The starting design is a helical minibinder of 92 residues, modelled with its first two helices against hemolysin from Enterococcus faecalis.

Target sequence: SNADEVENLYTQVADNEYLVQGRMLIDEFNEVFETDLHMSDVDTMAGYLITALGTIPDEGEKPSFEVGNIKLTAEEMEGTRLLVLRVHFYDEE

Starting binder: DEEDAEDALYREVARQLFRLLRQAAEAGDPEAIPYLRRLLAQVINAGDAGDDEETRRRRRETYRQADEHIAEFAANRRDGGRRRRRRRRRRR

On binder helix 1, Tyr10, Arg11 and Ala14 gather around target Ile56, Asp7 hydrogen-bonds to target Thr80, and Phe18 covers target Ile50, Thr51, Gly54 and Thr55. On helix 2, Ala41, Asn45 and Asp48 meet the target loop from Asp41 to Thr44. In the binder loop that follows, Ala49 and Asp51 engage target Arg81.

Every structure and outcome here is a computed view of the interface, not a laboratory measurement. Each variant is compared with the parent sequence, the best design up to that point, and all substitutions are in the binder.

## Variant 1: positions 22 and 44

Q: How does R22E + I44S fare?

A: It is far inferior by the score. Binder Arg22 grazes target Gly54, and Ile44 grazes target Gly47, Ile50 and Thr51, whereas the variant cannot be placed reliably. Serine may be too polar for that patch, though such light contacts hardly explain so large a drop.

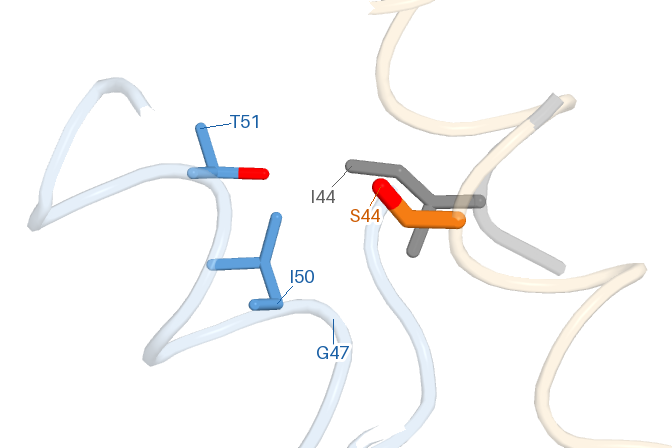
I44S beside target Gly47, Ile50 and Thr51, with the old side chain gray, the new one orange and target residues blue. Dashes in these pictures mark polar contacts in a single prediction; the discussion ignores those that don't recur across predictions.

## Variant 2: positions 44 and 48

Q: What does I44R + D48I do?

A: The pair is predicted to be strongly deleterious, and no dependable pose emerges. Arginine would bring charge to a largely nonpolar patch, while isoleucine cannot reproduce binder Asp48's hydrogen bond to target Thr44.

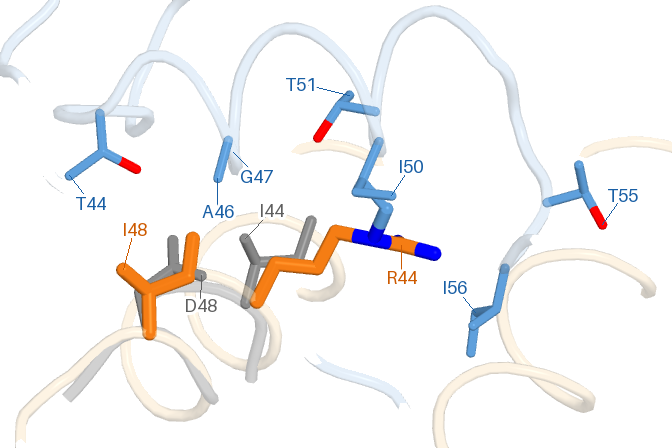
I44R + D48I near target Thr44, Gly47, Ile50 and Thr51.

## Variant 3: positions 41 and 48

Q: What happens when A41G + D48A shortens two side chains?

A: The variant is superior by the score and becomes the parent sequence. Binder Ala41's packing on target Asp41 fades to a light touch, as does Asp48's hydrogen bond to target Thr44. Weaker contacts do not explain a gain, but shedding negative charge near an acidic loop might.

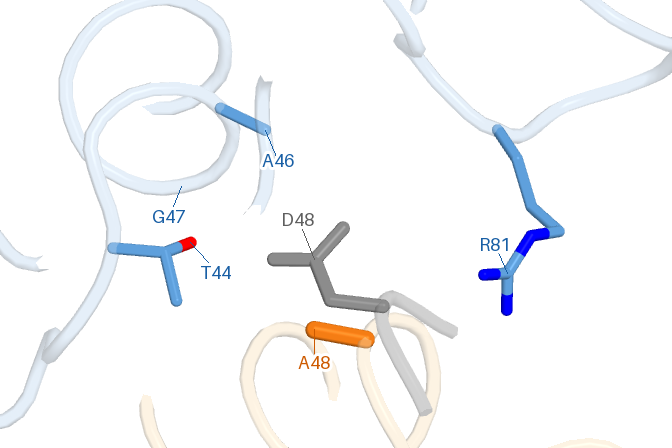
D48A with target Thr44, Ala46, Gly47 and Arg81.

## Variant 4: positions 7 and 40

Q: How does D7E + L40Y compare?

A: It is inferior by the score. Binder Tyr40 hydrogen-bonds to target Thr51, which leucine only brushes. However, Glu7 loosens the packing on target Thr80, and binder Phe18 loses target Ile50 and Thr51. The new bond may not repay the lost packing.

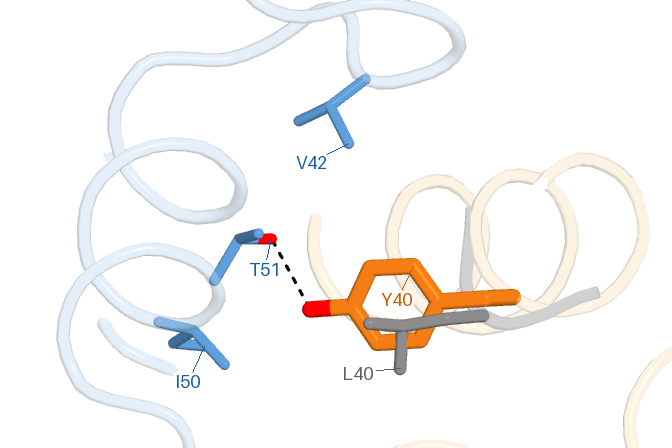
L40Y beside target Val42, Ile50 and Thr51.

## Variant 5: positions 11 and 51

Q: What follows from R11G + D51G?

A: The change is predicted to be deleterious. Binder position 11 gives up a salt bridge to target Asp58 and hydrogen bonds to the backbone of target Ile56 and Gly79. Position 51 loses its salt bridge to target Arg81. Either loss could matter.

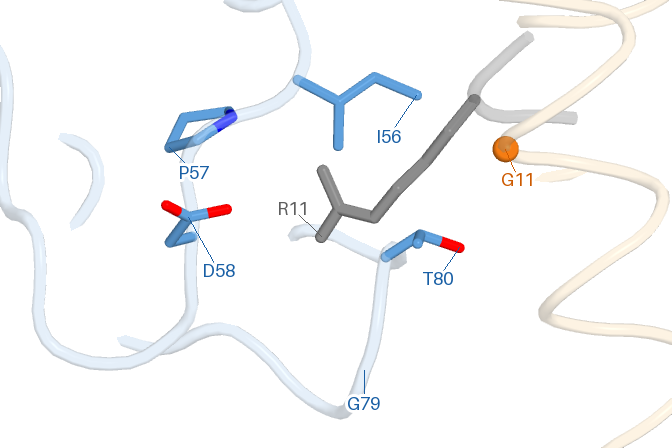
R11G with target Ile56, Asp58, Gly79 and Thr80.

## Variant 6: positions 44 and 45

Q: What is the effect of I44V + N45D?

A: The pair is predicted to be beneficial and is carried forward. Binder Val44 keeps isoleucine's contact with target Gly47 and adds Ile50. With Asp45, hydrogen bonding shifts from target Asp41 and Asp43 to the backbone of Asp43 and Thr44, plus the Thr44 hydroxyl. A better fit may outweigh repulsion from target Asp43.

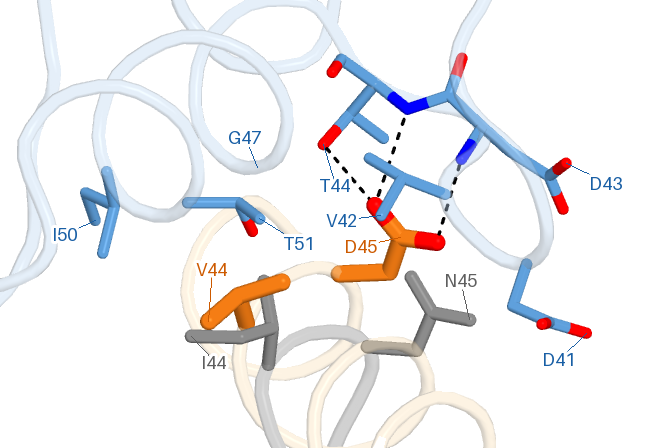
I44V + N45D against target Val42, Asp43, Thr44, Gly47 and Ile50.

## Variant 7: positions 38 and 49

Q: Where does R38K + A49Y stand?

A: It is predicted to be neutral, so the parent sequence stays. Binder Lys38 rests on target Asp41 as arginine does. Tyr49 keeps the backbone hydrogen bond to target Arg81 and adds packing on target Arg23 and Thr44, without evident reward.

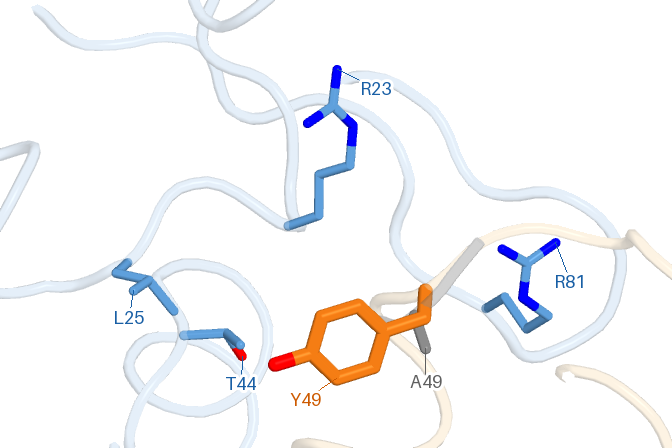
A49Y near target Arg23, Thr44 and Arg81.

## Variant 8: positions 11 and 44

Q: How does the design respond to R11T + V44H?

A: The variant is far inferior by the score. Binder Arg11's packing on target Thr80, and Val44's on target Gly47 and Ile50, give way to an uncertain pose. Histidine may be too bulky and polar here, though the loss of arginine could contribute.

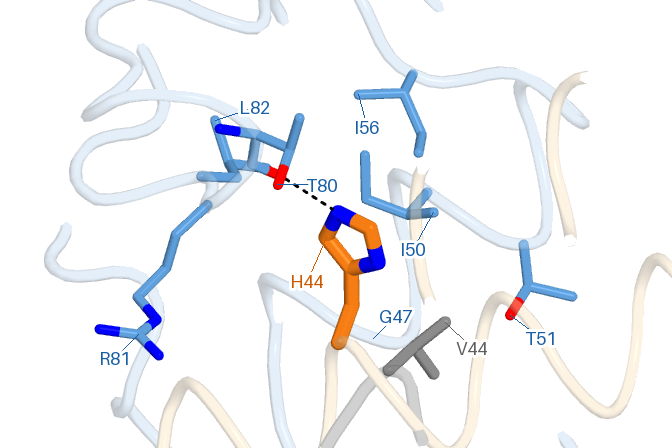
V44H with target Gly47, Ile50 and Thr51.

## Variant 9: positions 11 and 18

Q: What comes of R11E + F18L?

A: Together they are predicted to be strongly deleterious. Binder Glu11 still touches target Thr80, but Leu18 trades target Ile50 and Thr51 for Ile56. Binder Asp7 and Tyr10 also lose contacts, suggesting that the smaller side chain, the reversed charge or both unsettle helix 1.

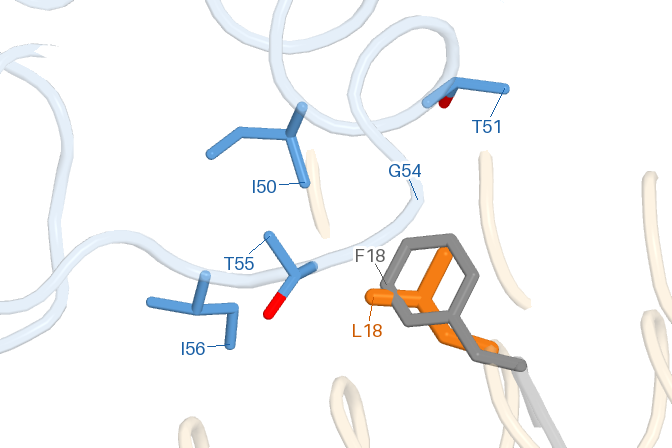
F18L beside target Ile50, Thr51, Gly54, Thr55 and Ile56.

## Variant 10: positions 47 and 51

Q: How does G47D + D51P turn out?

A: By the score, it is inferior. Binder Asp47 keeps glycine's backbone hydrogen bond to target Arg81 and adds packing there. Yet Pro51 cannot form aspartate's salt bridge, and binder Arg59 stops packing on the same arginine, probably a poor exchange.

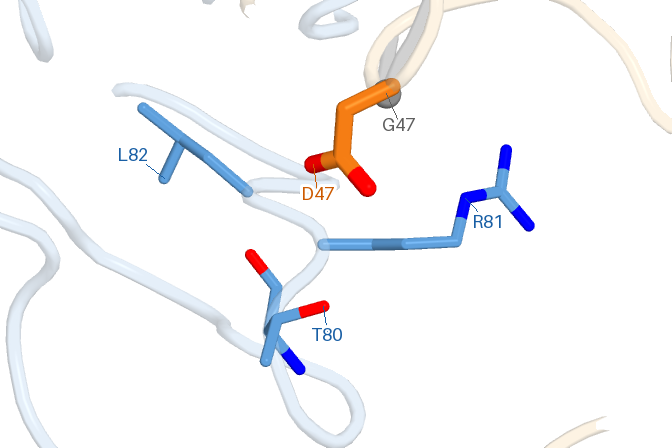
G47D with target Thr80, Arg81 and Leu82.

## Variant 11: position 10

Q: What does removing a hydroxyl with Y10F do?

A: The substitution is predicted to be beneficial and joins the parent sequence. Both rings lie against target Ile56 and Thr80, so the contacts do not explain the gain. Phenylalanine may avoid the cost of partly burying a polar group.

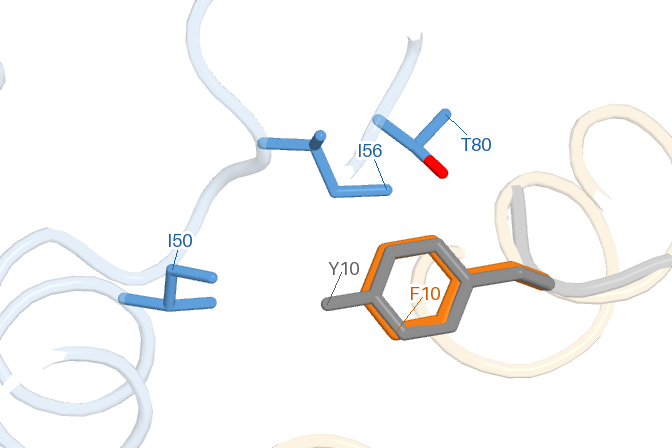
Y10F near target Ile50, Ile56 and Thr80.

## Variant 12: positions 14 and 49

Q: What about enlarging two alanines with A14V + A49L?

A: This variant is superior by the score, and both substitutions are kept. Binder Val14 still meets target Ile56, and Leu49 retains the backbone bond to target Arg81. Binder Asp7 gains contacts with target Gly79 and the Thr80 backbone, although Val44 leaves target Val42. Helix 1 may sit more snugly.

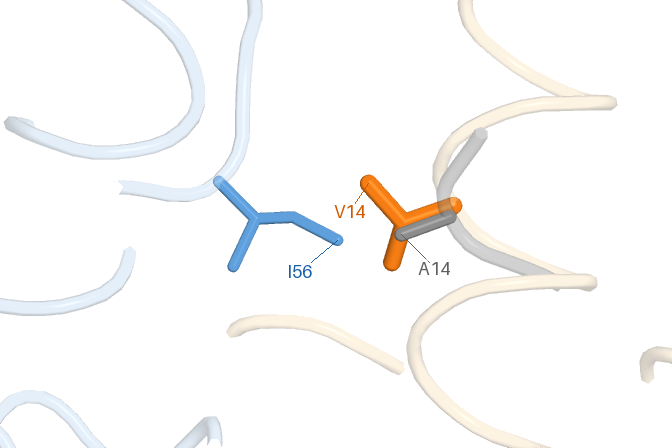
A14V against target Ile56.

## Variant 13: positions 47 and 51

Q: How does G47W + D51G fare?

A: It is predicted to be strongly deleterious. Binder Trp47 adds hydrogen bonds to target Thr80 and packing on Thr80 and Arg81. Meanwhile, target Arg81 loses its salt bridge with binder position 51, its bond with Leu49 and its packing with Arg59. That network seems worth more than the additions.

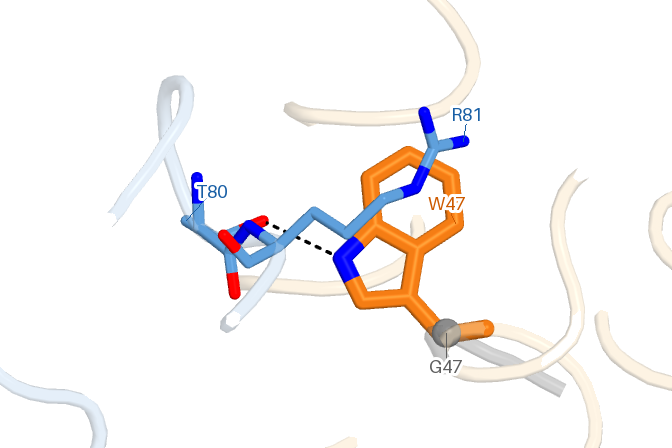
G47W beside target Thr80 and Arg81.

## Variant 14: positions 11 and 48

Q: What do the charge changes in R11E + A48K bring?

A: The result is far inferior by the score. In the parent sequence, Arg11 lies on target Ile56 and Thr80, and Ala48 on target Thr44, but the variant has no trustworthy placement. Glutamate might repel target Asp58, or lysine might crowd target Thr44.

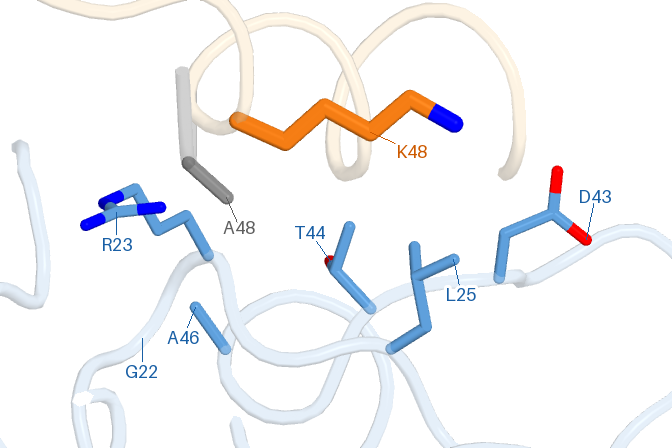
A48K, laid onto the pose of the parent sequence, near target Arg23, Asp43 and Thr44.

## Variant 15: position 52

Q: What is the effect of D52E?

A: It is predicted to be neutral and is not adopted. Neither acid holds a lasting contact with the target, which may explain the tolerance. Binder Arg59 loses its packing on target Arg81 at no apparent cost.

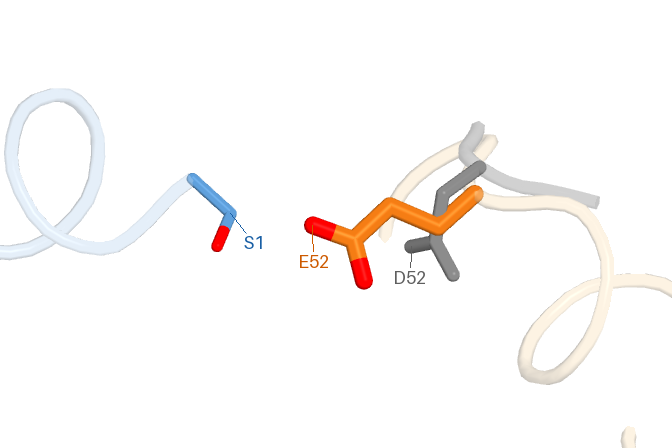
D52E with target Ser1.

## Variant 16: positions 7 and 47

Q: How does D7S + G47W compare?

A: By the score, it is far inferior. Binder Ser7 keeps a hydrogen bond to target Thr80 but lacks aspartate's packing. Trp47 again engages target Thr80 and Arg81, while binder Leu49 and Arg59 lose contacts with that arginine. A new salt bridge to it from binder Glu3 apparently cannot compensate.

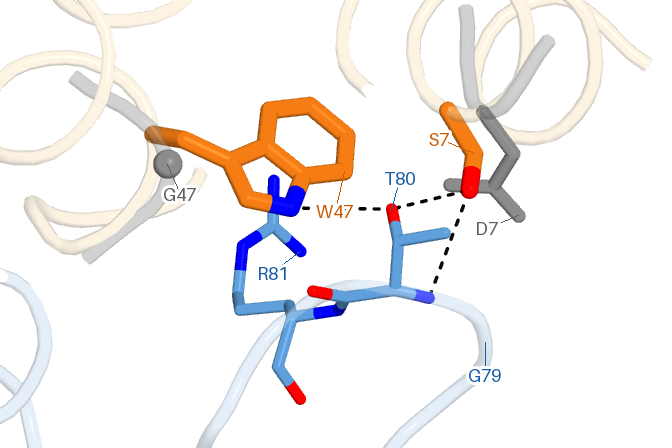
D7S + G47W near target Gly79, Thr80 and Arg81.

## Variant 17: positions 44 and 59

Q: What happens with V44W + R59I?

A: The pair is predicted to be strongly deleterious. Binder Val44 sits against target Gly47 and Arg59 against target Arg81, whereas the variant's pose is unresolved. A target glycine lets helices approach closely, probably leaving little room for tryptophan.

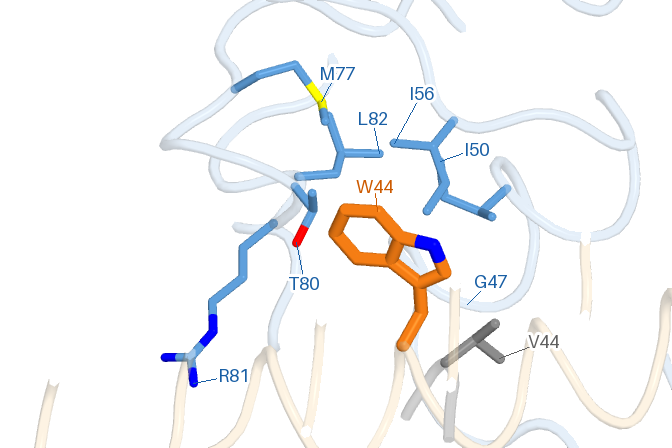
V44W with target Gly47, Ile50, Ile56 and Arg81.

## Variant 18: position 18

Q: What does adding a hydroxyl with F18Y do?

A: It makes the design far inferior by the score. Binder Tyr18 hydrogen-bonds to the backbone of target Ile50 but loses phenylalanine's packing on Ile50 and Thr51. Binder Asp7, Arg11 and Arg59 also shed contacts. Accommodating the hydroxyl seems to displace the ring.

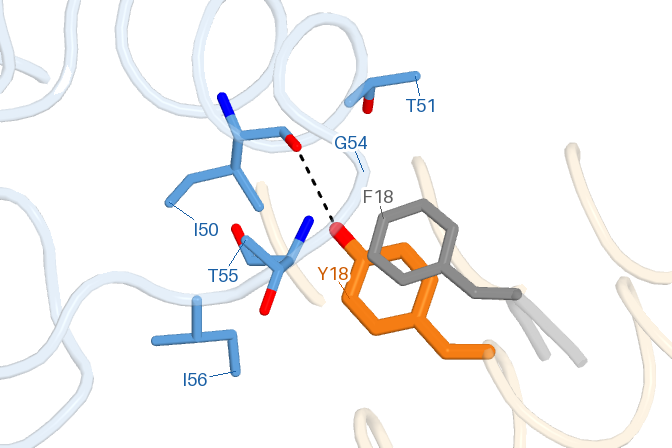
F18Y beside target Ile50, Thr51, Gly54 and Thr55.

## Variant 19: positions 47 and 69

Q: Where does G47W + H69E stand?

A: It is predicted to be strongly deleterious. Binder position 69 has no stable target contact before or after. Trp47 spreads over target Ala46, Ile50, Thr80, Arg81 and Leu82, while binder Asp7 loses target Gly79 and the Thr80 backbone. The ring may disturb this loop's fit, though Glu69 could also affect the binder's fold.

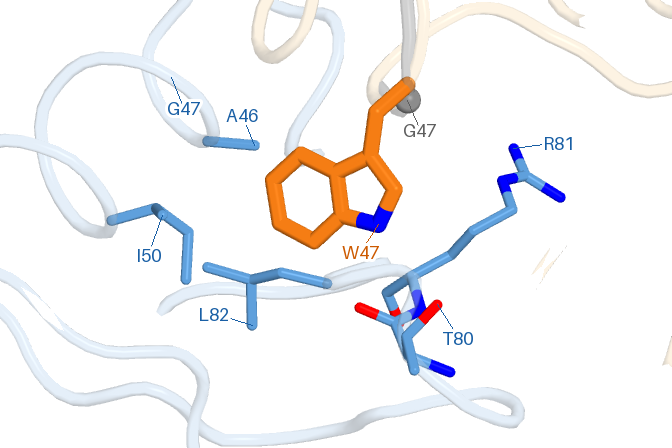
G47W among target Ala46, Ile50, Thr80, Arg81 and Leu82.

## The resulting design

Variant 12 is the best overall, carrying Y10F + A14V + A41G + I44V + N45D + D48A + A49L. It is far superior to the start by the score, and its interface is predicted with confidence.

Final binder: DEEDAEDALFREVVRQLFRLLRQAAEAGDPEAIPYLRRLLGQVVDAGALGDDEETRRRRRETYRQADEHIAEFAANRRDGGRRRRRRRRRRR

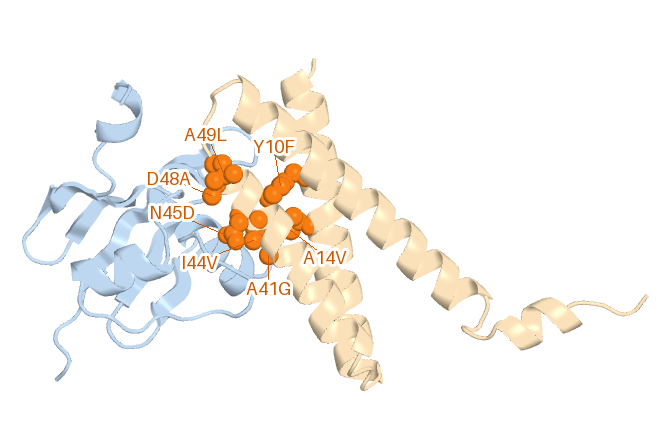
The whole final complex, with the target pale blue, the binder pale orange and side chains that differ from the start as orange spheres.

## What this target wants

On binder helix 1, the predictions favor a nonpolar face: phenylalanine at 10 and valine at 14 against target Ile56, and phenylalanine at 18 over target Ile50 and Thr51. Single substitutions show phenylalanine preferred to tyrosine at both aromatic positions. The other preferences come from paired substitutions and are less certain, including keeping binder Asp7 and Arg11 beside target Thr80.

On helix 2, they favor compact side chains: valine at 44 against target Gly47, glycine at 41, alanine at 48, and aspartate at 45 to accept hydrogen bonds from target Asp43 and Thr44. Target Arg81 is held by binder Asp51's salt bridge and by the backbones of binder Gly47 and Leu49, with varied side chains tolerated at 49.

The predictions argue against polar or very bulky residues at binder position 44, against enlarging binder Gly47, and against removing the charges at 11 and 51. On this target, they tend to disfavor a new hydrogen bond or a larger contact patch when it comes at the expense of the surrounding fit.